# Fitting an antibody Fv to a helical face of 4-oxalocrotonate tautomerase

On this mostly helical face of 4-oxalocrotonate tautomerase, leucine, isoleucine and valine lie among lysines, glutamates and small polar residues. A binder must cover the nonpolar side chains without leaving their charged neighbours stripped of water and short of partners.

Target sequence: MPLVAIDVSNKISKKMEVSLMKSVYVIIKEVFSLSDQDISIRLTVHETHRFSINIQEDVQNSLDTIISIDCFPGRSIETKKLLFNKIFTSLELLGIPRNTIKIVLREISKDDWGL

Starting Fv: VH: QVQLVQSGAEVKKPGASVKVSCKAFGYDIDEYVMHWVRQAPGQGLEWVGWINFKFDRINYAQKFQGRVTMTRDTSISTAYMELSRLRSDDTAVYYCARAHYTSLSLAIWGQGTMVTVSS VL: DIQMTQSPSSVSASVGDRVTIACRASESVGYDLNWYQQRPGKAPQLLIYAISRLHSGVPSRFSGSGSGTDFTLTINSLQPEDFATYYCQQSSVKGSTFGGGTKLEIK

All structures and outcomes here come from computational prediction, not measurement, and real binding may differ. Binder residues are marked HC (heavy chain) or LC (light chain), and unmarked residues belong to the target. Numbering is sequential along each chain and follows no antibody scheme.

In the starting model, HC V33, HC W50, HC L104 and LC V93 surround target L93. HC F55 lies against K15, M16, S19 and L94, while HC Y101 and HC T102 meet the helix around V26. Each mutant is compared with the parent sequence, meaning the best design so far.

## 1. LC Y49->K

The framework substitution LC Y49->K is predicted to leave binding about the same, and the parent sequence stays. The tyrosine hydrogen-bonds to target E30. Lysine could in principle pair with that carboxylate, but it finds no lasting contact, which suggests that the original hydrogen bond contributes little.

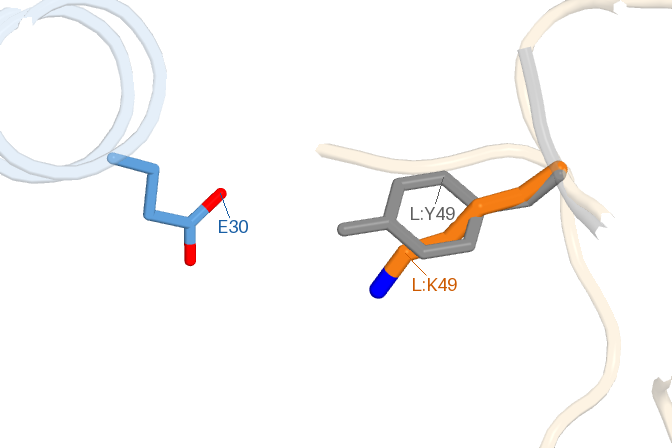
LC Y49->K beside target E30, with the old side chain in gray, the new one in orange and the target in blue. In every panel, a dashed line is a polar contact in that particular model; a bond that most other predictions lack is treated as absent in the text.

## 2. HC R57->T + LC Y31->L

Together, HC R57->T + LC Y31->L are predicted to diminish binding, so neither is kept. Threonine gives up the arginine's contact with target G95 and only grazes L93. In CDR-L1, leucine retains K81 and N85 but loses L82, while LC D32 gains a hydrogen bond to N85. The smaller side chains may cover too little surface, although their separate effects are unknown.

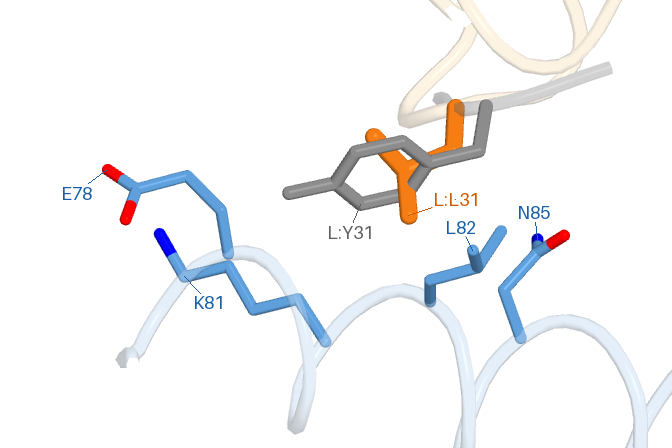
LC Y31->L with target E78, K81, L82 and N85.

## 3. LC Y31->F + LC Y49->L

The mutant LC Y31->F + LC Y49->L is predicted to boost binding and becomes the parent sequence. Phenylalanine preserves the ring's contacts with target K81, L82 and N85, so the hydroxyl appears dispensable. Leucine loses the hydrogen bond to E30 and just brushes K86. Having fewer hydroxyls to desolvate may help, but the contacts show no clear gain, and neither substitution can be credited alone.

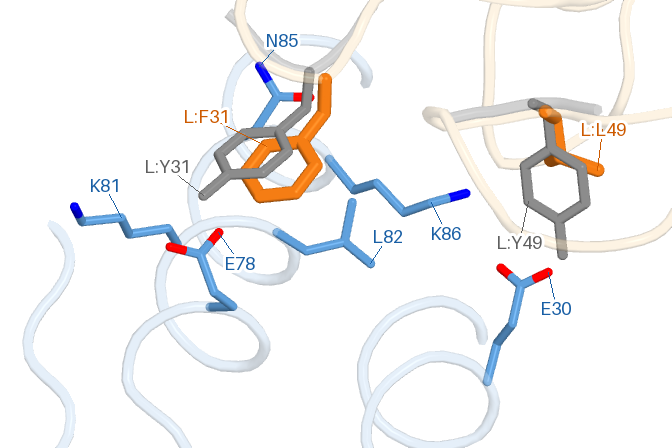
LC Y31->F + LC Y49->L with target E30, E78, K81, L82, N85 and K86.

## 4. HC L104->N

In CDR-H3, HC L104->N is predicted to diminish binding and is set aside. Leucine rests against target T89 and L93, whereas asparagine keeps only L93. The side chains are similar in size, so the likely cost is polarity: an amide gives up hydrogen bonds to water that a neighbouring leucine cannot replace.

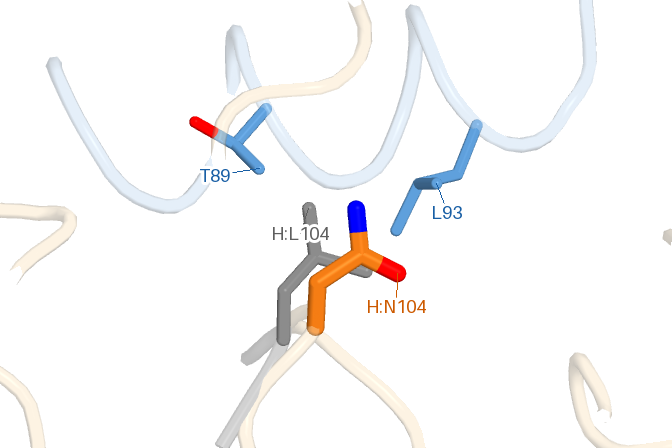
HC L104->N beside target T89 and L93.

## 5. HC R57->V

Predicted binding hardly moves with HC R57->V, and the parent sequence is unchanged. In that parent, the CDR-H2 arginine hydrogen-bonds to the backbone of target E92 and leans on G95. Valine merely skims the stretch from E92 to G95. The arginine's contacts may only just repay the cost of ordering a long, hydrated side chain.

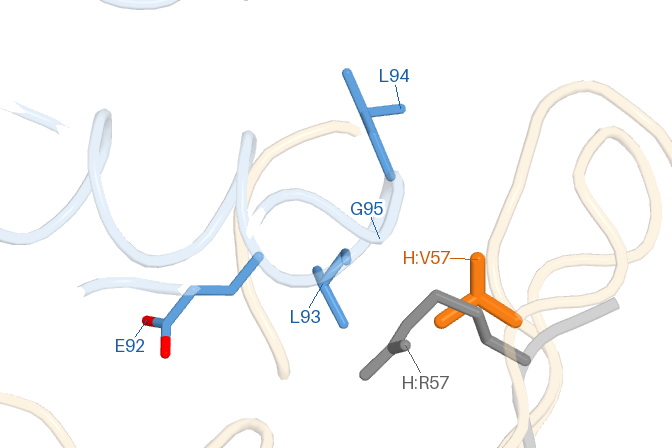
HC R57->V with target E92, L93, L94 and G95.

## 6. HC N52->K

HC N52->K, also in CDR-H2, is predicted to boost binding and is carried forward. The asparagine's hydrogen bond to the backbone of target L93 disappears, and lysine makes only glancing contact there. This local change does not explain the gain. Elsewhere, HC T102 comes into contact with target K86, so the benefit may arise from a small resettling of the interface.

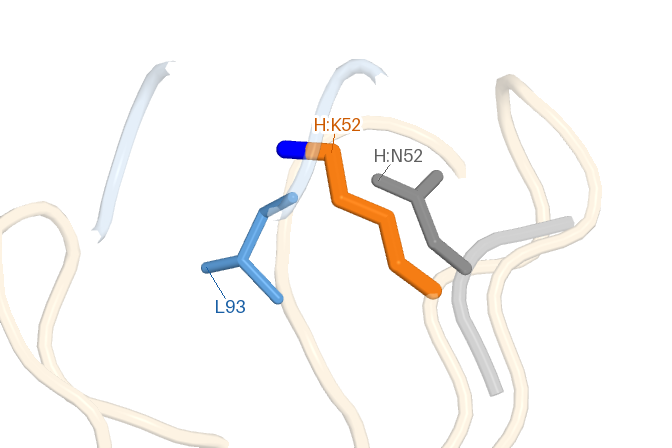
HC N52->K beside target L93.

## 7. HC T102->A

Trimming CDR-H3 with HC T102->A is predicted to diminish binding, and threonine stays. In the new parent sequence it fits against target I27, E30 and K86 and hydrogen-bonds to both charged residues, with its backbone also bonding to K86. Alanine retains only I27. HC Y101 gains contact and a hydrogen bond with target S23, apparently too little to replace the polar network.

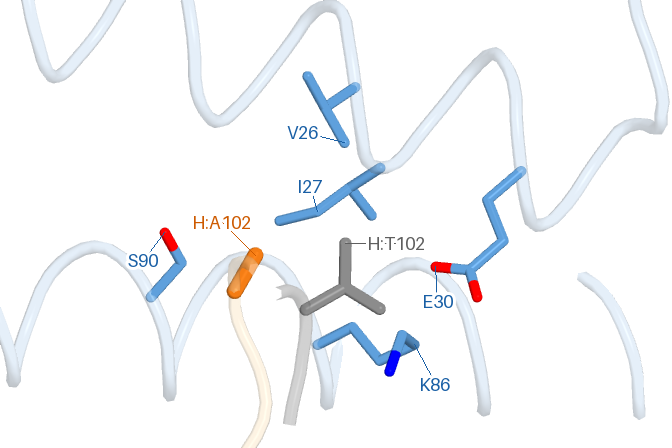
HC T102->A among target V26, I27, E30, K86 and S90.

## 8. HC R57->V + HC T102->A

Combining HC R57->V + HC T102->A is predicted to diminish binding sharply, and the mutant is dropped. The hydrogen bonds to target E30, K86 and the E92 backbone all vanish, although LC V93 gains contact with T89. The loss exceeds that from alanine alone, suggesting that the arginine matters more once the threonine's network is gone.

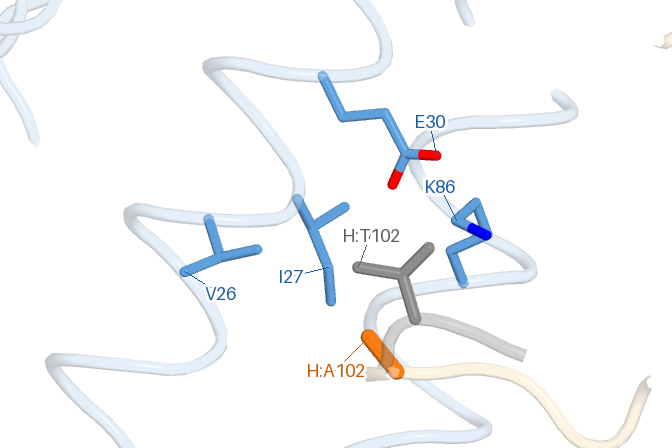
HC T102->A with target V26, I27, E30 and K86.

## 9. LC R53->M

With LC R53->M, binding is expected to stay much as it is, so the parent sequence keeps its CDR-L2 arginine. That residue lies against target L82, while methionine meets E30 instead. The contacts may be of similar worth, and the positive charge seems unnecessary here.

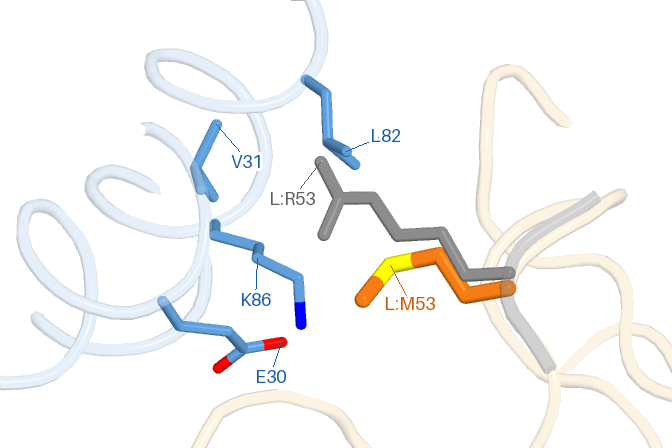
LC R53->M with target E30, V31, L82 and K86.

## 10. HC L104->N

Made in the parent sequence that now carries HC K52, HC L104->N is predicted to diminish binding greatly and is not kept. Asparagine scarcely reaches target T89 or L93, both of which leucine covers. HC T102 also loses its packing against K86 and gains V26. The disturbance seems to spread along CDR-H3, which may explain why the penalty is larger than in mutant 4.

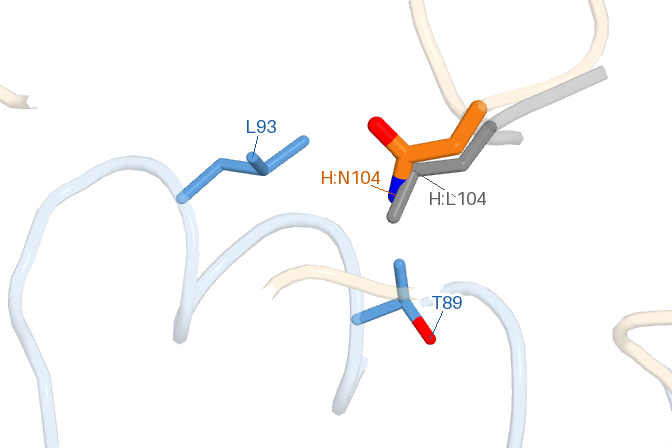
HC L104->N next to target T89 and L93.

## 11. HC R57->V

On its own in the current parent sequence, HC R57->V is predicted to be roughly neutral and is not adopted. Faint contacts again replace the bond to the target E92 backbone and the packing against G95. Read alongside mutant 8, this suggests that a substitution tolerated in an intact interface can become costly in a weakened one.

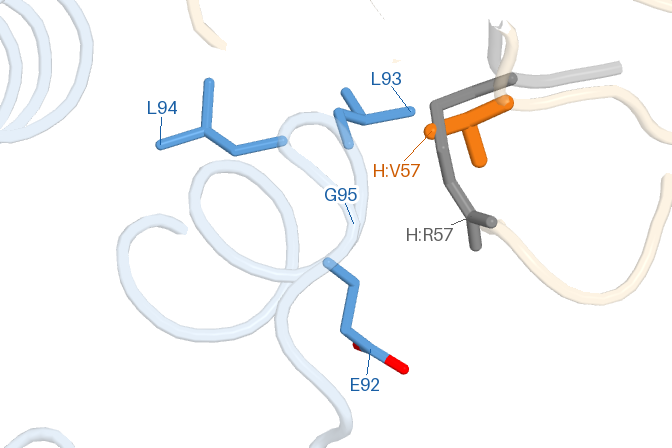
HC R57->V along target residues E92 to G95.

## 12. HC T102->G

HC T102->G is predicted to diminish binding, leaving the parent sequence in place. Glycine sits loosely near target I27, K86, T89 and S90 and makes none of the threonine's hydrogen bonds, even the one through the backbone. HC Y101 gains contact with S23. As with alanine, the missing side chain probably costs both the polar contacts and the positioning of the loop.

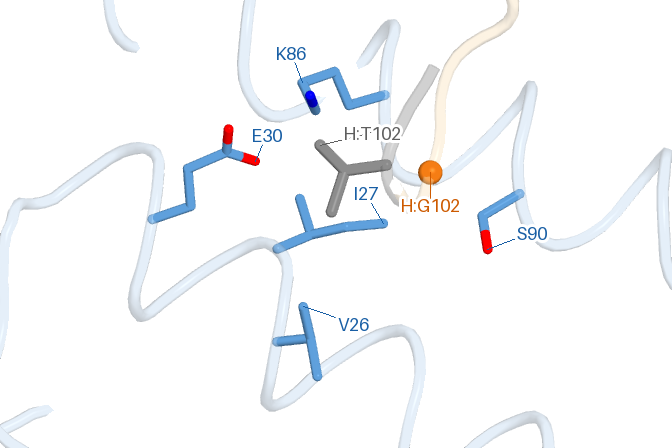
HC T102->G among target V26, I27, E30, K86 and S90.

## 13. HC T102->A + HC L104->N

For HC T102->A + HC L104->N, the prediction is greatly diminished binding, and both are discarded. Alanine touches target I27 and S90 but loses E30 and K86, while asparagine has little hold on T89 and L93. HC E31 gains a salt bridge to K22, and HC Y101 a hydrogen bond to S23. These new contacts evidently cannot offset substitutions that are each unfavorable alone.

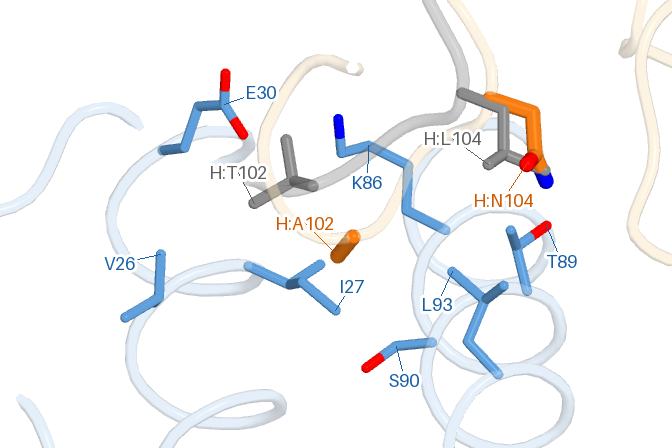
HC T102->A + HC L104->N with target V26, I27, E30, K86, T89, S90 and L93.

## 14. LC F31->L + LC D32->S

The CDR-L1 pair LC F31->L + LC D32->S is predicted to diminish binding severely, and the parent sequence stands. There, phenylalanine spans target E78, K81, L82 and N85, and aspartate lightly touches N85. The mutant cannot be placed reliably on the target, so its contacts are unknown. Loss of the ring is a plausible cause, consistent with mutant 2, but both mutants carry a second substitution.

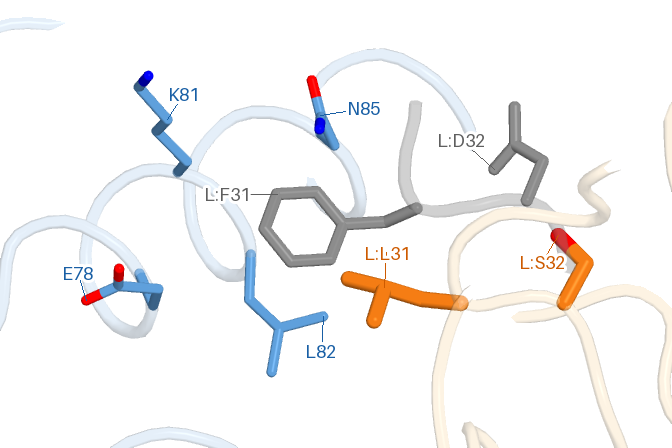
LC F31->L + LC D32->S with target E78, K81, L82 and N85.

## 15. LC S52->N

LC S52->N makes no appreciable difference to predicted binding and is not retained. Neither serine nor asparagine holds a contact with the target from this CDR-L2 position, which probably explains the indifference.

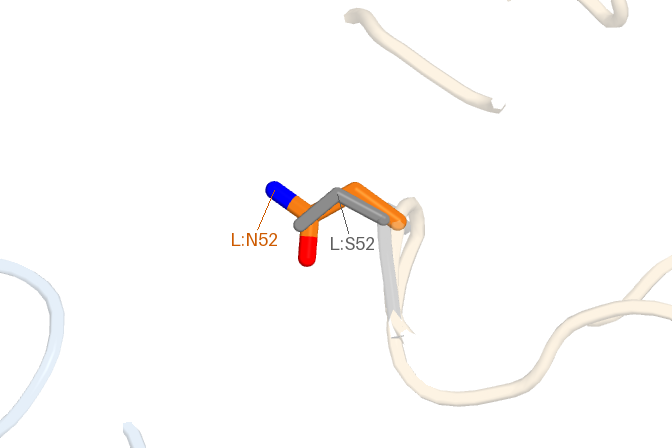
LC S52->N, with no target residue near enough to be drawn.

## The resulting design

The best design overall is mutant 6, which carries HC N52->K + LC Y31->F + LC Y49->L. Together, these substitutions are predicted to boost binding greatly over the start, and the interface is modelled with confidence.

Final Fv: VH: QVQLVQSGAEVKKPGASVKVSCKAFGYDIDEYVMHWVRQAPGQGLEWVGWIKFKFDRINYAQKFQGRVTMTRDTSISTAYMELSRLRSDDTAVYYCARAHYTSLSLAIWGQGTMVTVSS VL: DIQMTQSPSSVSASVGDRVTIACRASESVGFDLNWYQQRPGKAPQLLILAISRLHSGVPSRFSGSGSGTDFTLTINSLQPEDFATYYCQQSSVKGSTFGGGTKLEIK

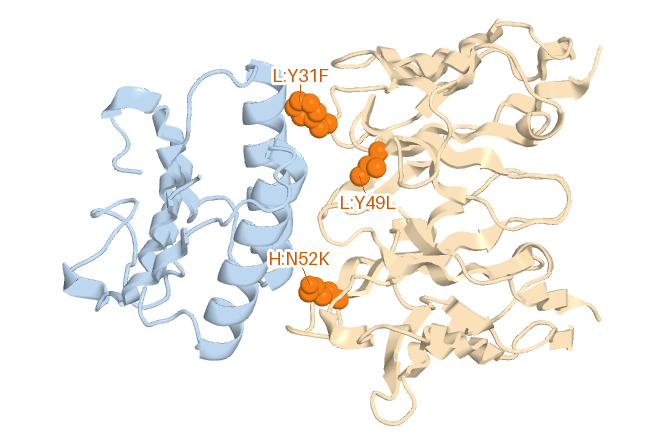
The whole final complex, with the target in pale blue, the binder in pale orange and side chains that differ from the start as orange spheres.

## What this target asks of a binder

The predictions favor nonpolar cover over target L93 and a polar partner for E30 and K86. CDR-H3 supplies both, with leucine at HC 104 and the small hydroxyl-bearing threonine at HC 102. HC V33, HC W50 and LC V93 also surround L93, and HC K54, HC F55 and HC Y101 line the stretch from K15 to V26, although no mutant tests them.

An aromatic ring at LC 31 appears to suit the surface around target L82, but neither it nor leucine at LC 49 is tested alone. Lysine is favored over asparagine at HC 52, perhaps indirectly. LC 52, LC 53 and HC 57 tolerate the single substitutions tried.

The predictions argue against an amide at HC 104, alanine or glycine at HC 102, and replacing LC F31 and LC D32 together with smaller residues. They especially disfavor shortening HC R57 when the hydrogen bonds of HC T102 are also lost.